# Minibinder variants against a Flavobacteriaceae dehydratase

The target is (3R)-hydroxymyristoyl-[ACP] dehydratase from Flavobacteriaceae, an enzyme of bacterial fatty acid synthesis.

Target sequence: MILHNFYRITQKSVTAQQRTTEIEINKDHEIYNGHFPGRPVTPGVVLMQLFKEEVERHFQKQLQLVRAENVKFMAVCNPSEDAKVILESEIEETGEFIKLKGLAKNGKGNVLKISSLYRILS

Starting minibinder, 68 residues: FNPIDVKIYVDEKKGLVYIKVNDTRYITSIEELKSMTGEERYEKMKKKSDNPEVPALFYVLGAILVLN

Computed backbone of the complex, before any changes:
């Protein structure tokens, strides 16, 4: 996991193939100082990294992104306006690969929809 | 805010990353992306594209760093 002091998990519900996690983003995180002064915007890569960390946590393994498809950013995530994000993950393990279908939501609606494929690192 | 559609493919053997943002395609190296800040990526894409969705490309380039 590489997001240092960026968020905390406030609630979660986990099954073998599904994960729902509520997080609170640290609106004072240093990433927002440069992205952008006076207008916090969570970078798209950070939103995608949230789902990678959900999958890594689910399997307790390190993963490598192979591809991301059907990625749609639908809204800007500004933690000064709404720091709560709900991550809905549908996870399927197939051999050495893991498929993720994710939906990130906040109080204003859908933020990110993603389908990604990860390879398990030893 | 207009939705942004993205596809990313990583070829680790060649060290290359293929990115599609809406109708714009971009090929870069893993090494190049790791060496740049978000602002440097934005300015580079802005200079190389007449695409009015340059801010959308900015959101995507950081996705490559999730490789580690």
């Amino acid at each position: 996991m590489i997001l240092h002091n960026f968020y905390r998990i406030t609630q979660k519900s986990v099954t073998a193939q599904q994960r729902t996690t509520e997080i609170e983003i640290n609106k004072d995180h240093e990433i927002y100082n440069g992205h952008f002064p006076g207008r916090p915007v969570t970078p798209g890569v950070v939103l995608m990294q949230l789902f990678k960390e959900e999958v890594e946590r689910h399997f307790q393994k390190q993963l490598q992104l192979v591809r991301a498809e059907n990625v749609k950013f639908m809204a800007v995530c500004n933690p000064s306006e709404d720091a709560k994000v709900i991550l809905e993950s549908e996870i399927e393990e197939t051999g050495e690969f893991i498929k993720l279908k994710g939906l990130a939501k906040n109080g204003k609606g859908n933020v990110l929809k993603i389908s990604s494929l990860y390879r398990i690192l030893s | 805010f207009n939705p942004i559609d993205v596809k990313i493919y990583v070829d680790e053997k060649k060290g290359l990353v293929y990115i599609k943002v809406n109708d714009t395609r971009y090929i870069t190296s893993i090494e190049e992306l790791k060496s740049m800040t978000g602002e440097e990526r934005y300015e580079k894409m802005k200079k190389k594209s007449d695409n009015p969705e340059v801010p959308a490309l900015f959101y995507v380039l950081g996705a490559i760093l999730v490789l580690n």

The site includes a target strand running through V66, A68, V71 and F73, with a nearby target helix carrying V45, M48 and Q49. The binder's first strand pairs with the target strand through backbone hydrogen bonds from I4, V6, I8 and V10. Binder F1 lies against target F73 through V76, while binder D5 and E12 form salt bridges with target K72 and R119, respectively.

All structures and effects on binding described here come from computational prediction, and none from a laboratory measurement. Each mutant is built on and compared with the reference, the best design so far. Replacements are always in the binder, and target residues are labelled as such.

## The paired strand and its flanking loops

K7L with E12L ranks about level with the starting design, which stays the reference. Position 7, on the first strand, only grazes the target as either lysine or leucine. In the following loop, L12 gives up the salt bridge to target R119 and rests against target Q64. That ion pair appears dispensable, although the new packing may offset its loss.

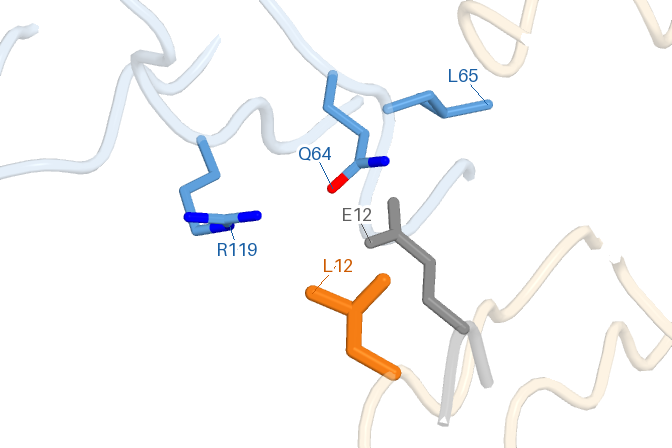
E12L beside target Q64, L65 and R119, with the old side chain in gray, the new one in orange and target residues in blue. In every panel, a dashed line is a polar contact in that particular model; a bond that most other predictions lack is treated as absent in the text.

The mutant carrying P3W and V6W ranks worse. In the reference, loop residue P3 touches target K72, and strand residue V6 sits against target V71 and F73. With two tryptophans the binder cannot be placed reliably, so there are no new contacts to interpret and neither replacement can be singled out.

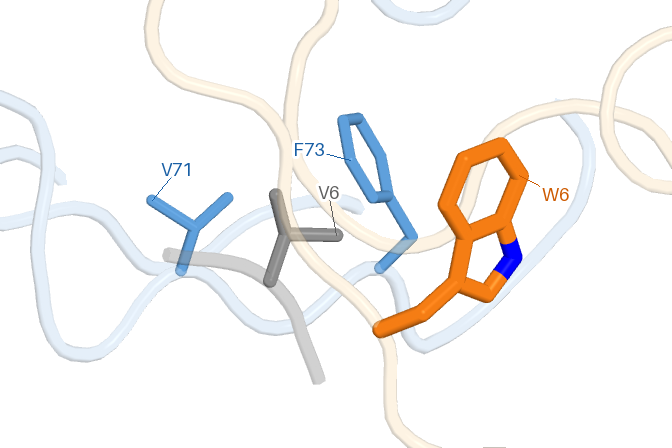
V6W, overlaid on the reference pose, with target V71 and F73.

I8F, on the first strand, is predicted to destabilize the complex. The backbone of I8 hydrogen bonds to target A68, whereas the mutant has no dependable binding mode. Phenylalanine could make the same backbone bond, so the likelier difficulty is the size or shape of its ring.

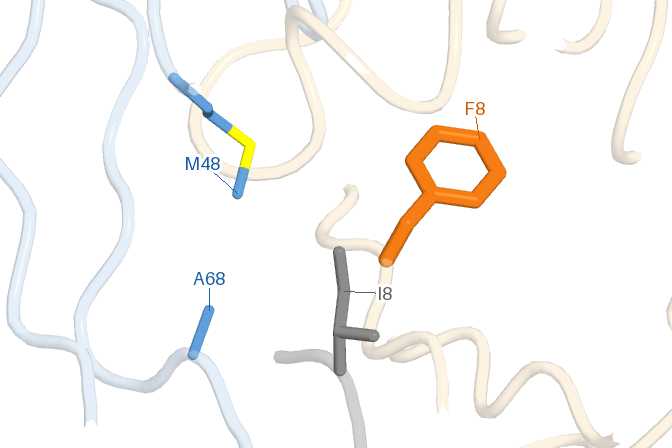
I8F, superimposed on the reference pose, near target M48 and A68.

Combining I4W with L67V gives a worse rank. I4 meets target F73 through both its backbone and its side chain, while L67, in the terminal loop, has no lasting target contact. The mutant's placement is uncertain. Crowding at position 4 is a plausible cause, but an effect of L67V cannot be excluded.

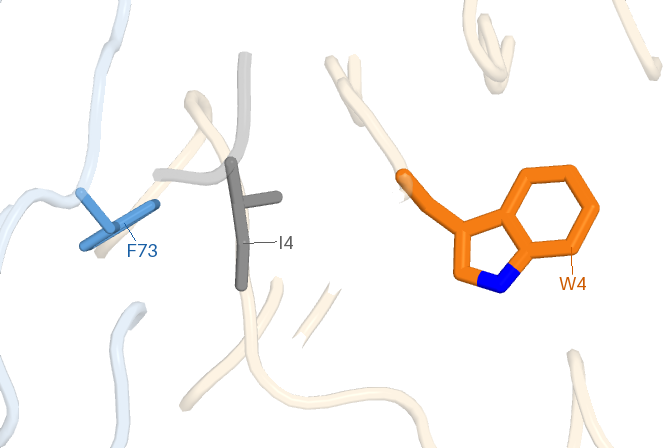
I4W and target F73, with the mutant laid onto the reference pose.

D5Q alone also ranks worse, leaving the starting design as the reference. Glutamine remains polar but lacks the charge with which D5 pairs with target K72, and no trustworthy complex emerges. The acidic side chain may help hold the two strands in register.

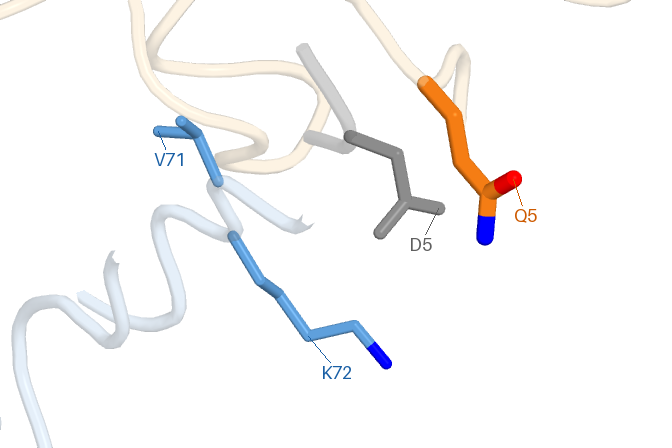
D5Q, placed on the reference pose, next to target V71 and K72.

## The binder helices and the strand's packing face

L65M, in the third helix, leaves the ranking essentially unchanged and is not retained. The leucine has no persistent target contact in this reference. Methionine reaches target L65, and binder Y42 gains a hydrogen bond to the backbone of target G34. These additions bring no clear benefit, so extra contacts alone are a poor guide to rank.

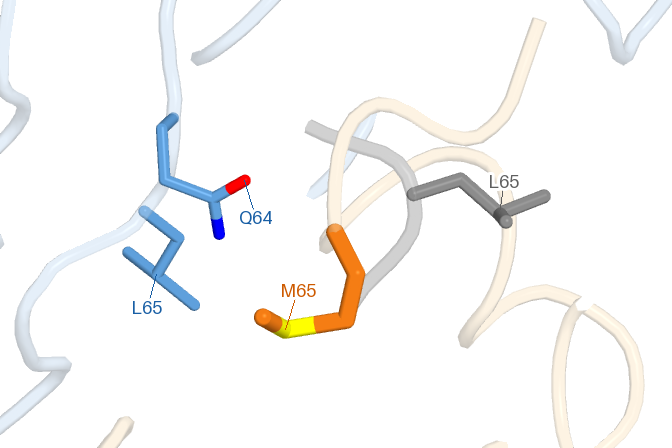
Binder L65M near target Q64 and L65, with the old binder laid onto the new pose.

V6W together with G38Y is predicted to stabilize the complex, and this mutant becomes the reference. W6 keeps the backbone bond to target V71 and extends its packing beyond target V71 and F73 to target G44, V45 and L112. In the second helix, Y38 reaches target I2 where glycine had no steady partner, and binder V10 also settles against target V66. Both rings plausibly cover nonpolar surface, though this comparison cannot divide the credit.

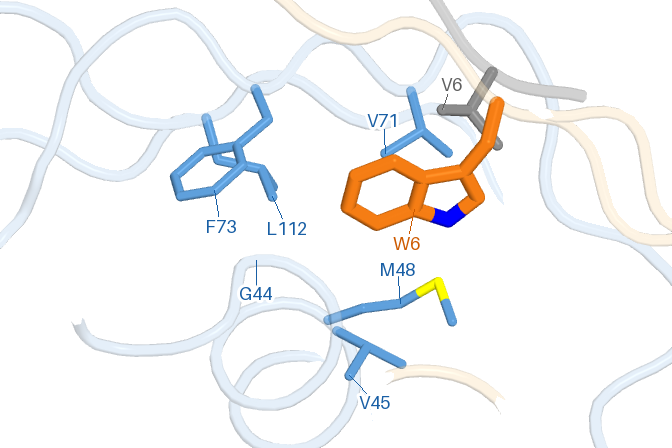
V6W among target G44, V45, M48, V71, F73 and L112.

With A63D in the third helix, the design ranks far better and takes over as the reference. Alanine only brushes target I2, Q49 and K52. Aspartate lies against target M1 and hydrogen bonds to the backbone of target I2, while binder L65 gains a backbone hydrogen bond to target Q64. A carboxylate is a good partner for an exposed backbone amide, and it may help seat the helix against the target's N-terminus.

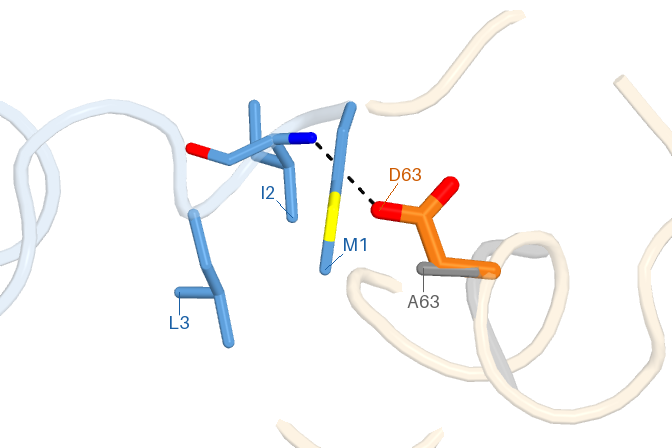
A63D alongside target M1, I2 and L3.

D63E plus L65R ranks far worse. E63 touches target I2 but no longer bonds to its backbone. R65 hydrogen bonds to target Q64, yet both it and binder I8 lose their packing against target L65. The longer acid may have the wrong reach, and arginine may suit the nonpolar patch poorly; either or both could explain the drop.

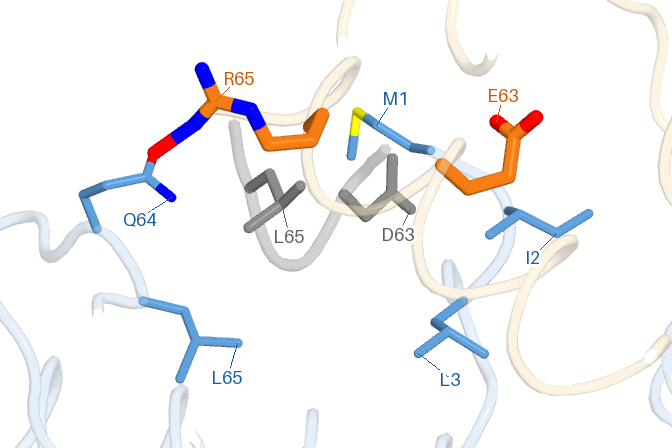
Binder D63E and L65R with target M1, I2, L3, Q64 and L65.

## Around target F73 and I2

On the first strand, I4L and D5W are jointly predicted to destabilize the complex. L4 preserves the backbone bond and packing with target F73. W5 leans on target K72, which D5 only skims in this reference, and binder D63 adds contact with target I2. The contacts do not explain the decline. Loss of the negative charge, or of isoleucine's preference for strands, might contribute.

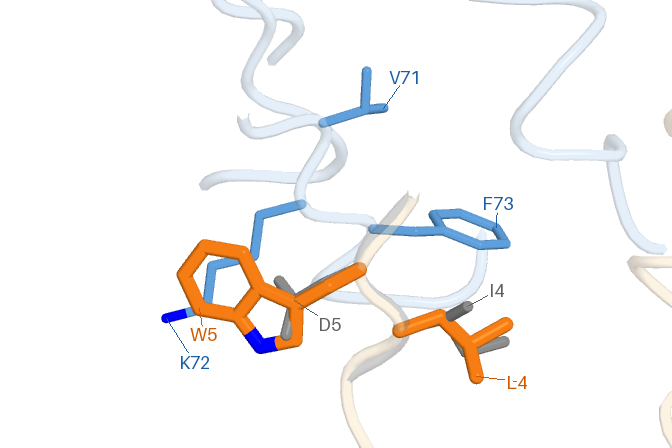
I4L and D5W across from target V71, K72 and F73.

W6V, made on its own, ranks worse, so tryptophan stays. Valine holds on to target V71 and F73 but falls short of target G44, V45 and L112. Binder I8 also loses target M48, although binder I64 gains a backbone hydrogen bond to target Q49. This isolates a benefit of W6 in the current reference, probably from filling space between the target's strand and helix.

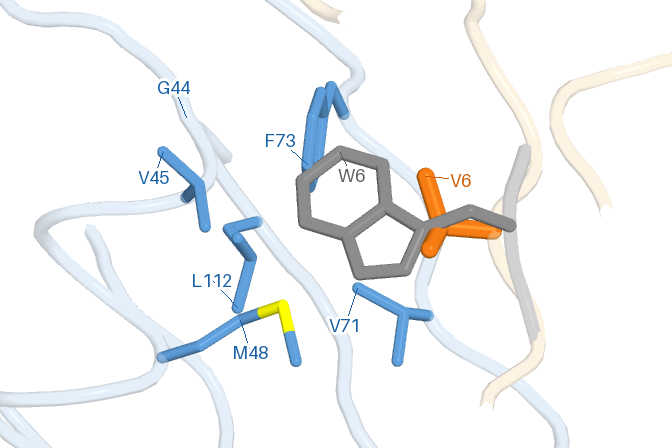
W6V with target G44, V45, M48, V71, F73 and L112.

Y38R makes no appreciable difference to the rank, and the reference keeps tyrosine. Arginine still lies against target I2, presumably through the nonpolar part of its side chain. Elsewhere, binder D63 gains packing with target I2 and binder Y59 loses it with target I31. An aromatic ring seems unnecessary at this second-helix position.

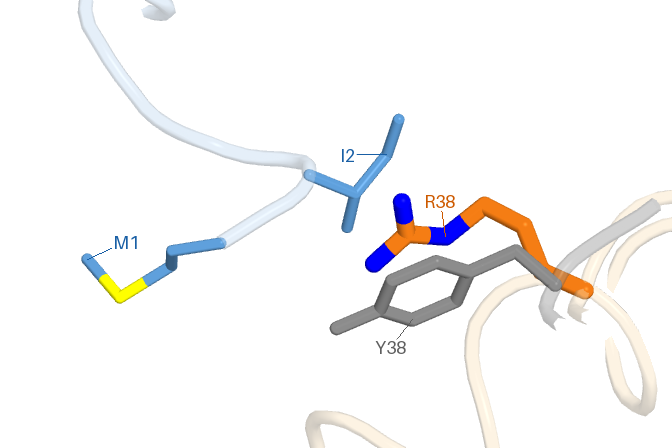
Y38R next to target M1 and I2.

The P3M mutant ranks on a par with the reference and is not carried forward. Proline makes only glancing contact here, whereas methionine rests on target K72 and M74. The salt bridge from binder D5 to target K72 reappears, and binder D63 packs against target I2. The loop apparently tolerates a flexible side chain without profiting from it.

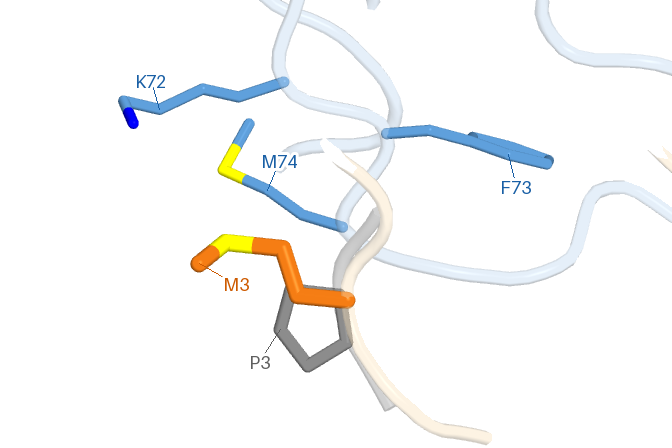
P3M beside target K72, M74 and F73.

## The third helix and its neighbours

E53T with V66T is predicted to destabilize the complex severely. E53, in the third helix, lies against target P43 and F73 and hydrogen bonds to the backbone of target G44, while binder V66 makes only light contact from the terminal loop. Neither threonine engages the target steadily. Binder I4, I8 and P52 lose packing with target F73, L65 and F36, respectively, and new contacts from binder A56, D63 and L67 do not compensate. Shortening and neutralizing position 53 is the more likely cause, though it is not tested alone.

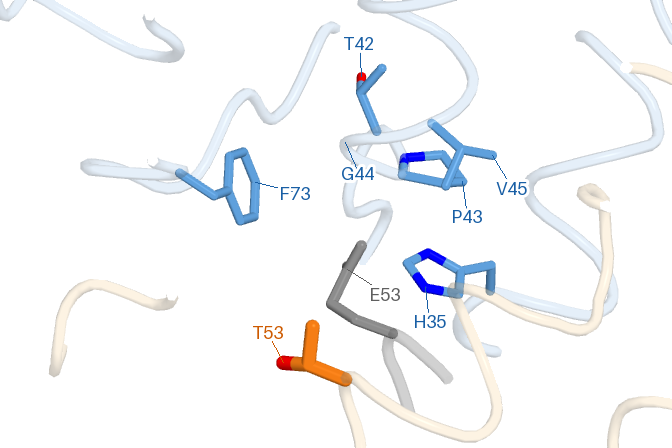
E53T amid target H35, T42, P43, G44, V45 and F73.

L65H ranks far worse. In the reference, binder L65 packs against target L65 and makes a backbone hydrogen bond to target Q64; with histidine, the binder finds no convincing placement. Taken with the methionine and arginine mutants, this suggests that the position prefers a nonpolar, aliphatic side chain.

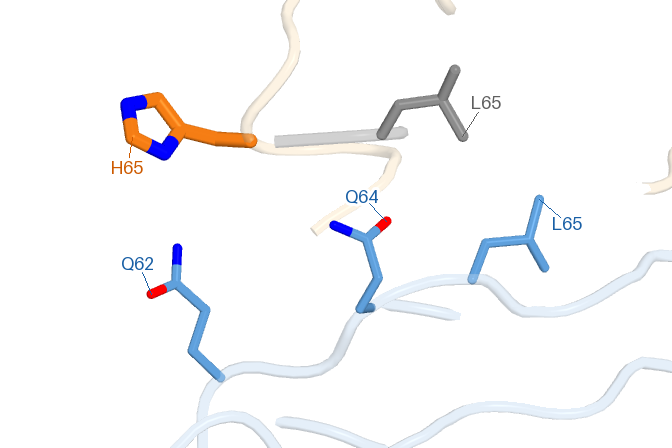
Binder L65H, overlaid on the reference pose, near target Q62, Q64 and L65.

I64L ranks better and enters the reference. Leucine keeps isoleucine's packing against target M48, Q49 and L65, and adds a hydrogen bond between its backbone and that of target L65. Binder W6 now also reaches target M48, and binder V66 meets target Q64. Moving the branch point away from the backbone generally suits a helix and may let this one sit closer to the target.

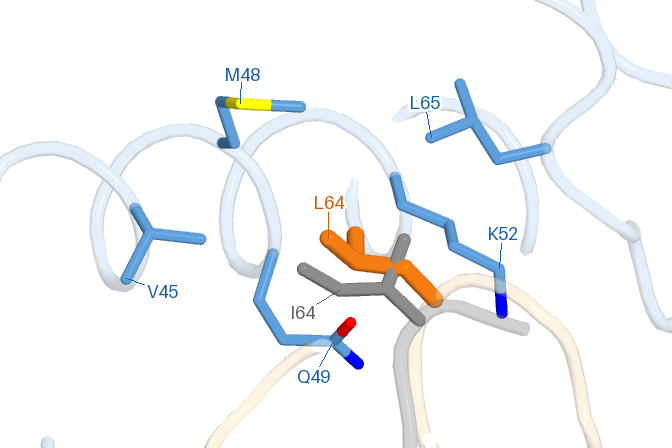
I64L with target V45, M48, Q49, K52 and L65.

W6V paired with V60F is predicted to stabilize the complex, and both replacements are kept. V6 retains the backbone bond to target V71, but its packing shrinks to target V71 and F73. In the third helix, F60 keeps valine's contacts with target I2 and V45, drops target Q49 and adds target L3 and V46. Binder P3 packs against target K72, while binder D63 loses its hydrogen bond to target I2. Because W6V alone ranks worse in an earlier reference, F60 probably drives the gain, perhaps by covering the target helix from another direction. The combination of W6 and F60 is untested.

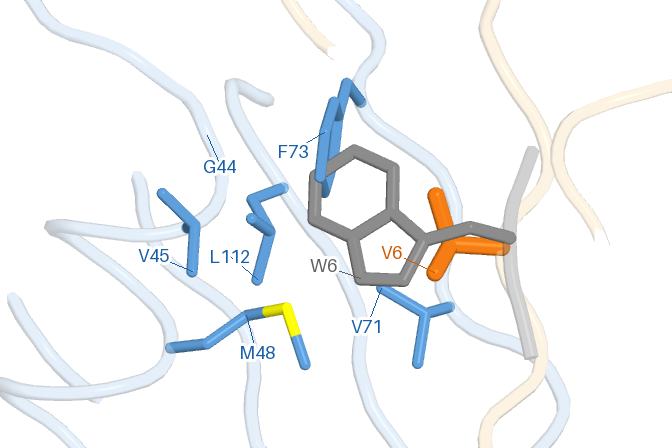
W6V shown against target G44, V45, M48, V71, F73 and L112.

## The whole interface

This last mutant is the best design overall and ranks far better than the start. It carries G38Y, V60F, A63D and I64L, with position 6 back at valine.

Final sequence: FNPIDVKIYVDEKKGLVYIKVNDTRYITSIEELKSMTYEERYEKMKKKSDNPEVPALFYFLGDLLVLN

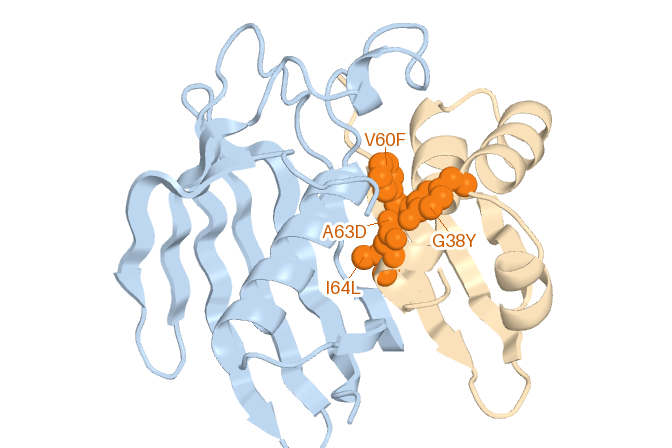
The final complex, with the target in pale blue, the binder in pale orange and side chains that differ from the start as orange spheres.

The predictions favor a binder that pairs one strand with target V66 through F73 and lays a helix over the adjoining nonpolar surface. Binder positions 4, 6, 8 and 10 carry the backbone pairing, and the branched side chains of isoleucine and valine serve there. Aspartate is preferred at position 5, opposite target K72. A large aromatic side chain near target V45 also appears useful, supplied by either W6 or F60.

Along the third helix, the favored pattern is phenylalanine at 60, aspartate at 63, leucine at 64 and leucine at 65, where methionine is tolerated in the starting design. D63 gives the largest predicted gain from one replacement, although its hydrogen bond to the target's N-terminal backbone does not persist in the final model. Glutamate at 53, reaching the backbone of target G44, is probably worth preserving. Position 38 can meet target I2 with tyrosine or arginine, and positions 3, 7 and 12 show some latitude.

The predictions disfavor phenylalanine at 8, glutamine at 5 and especially histidine at 65. Tryptophan at 3, 4 or 5, threonine at 53 or 66, glutamate at 63 and arginine at 65 also warrant caution, though each ranks worse only as part of a pair and its own effect remains unresolved.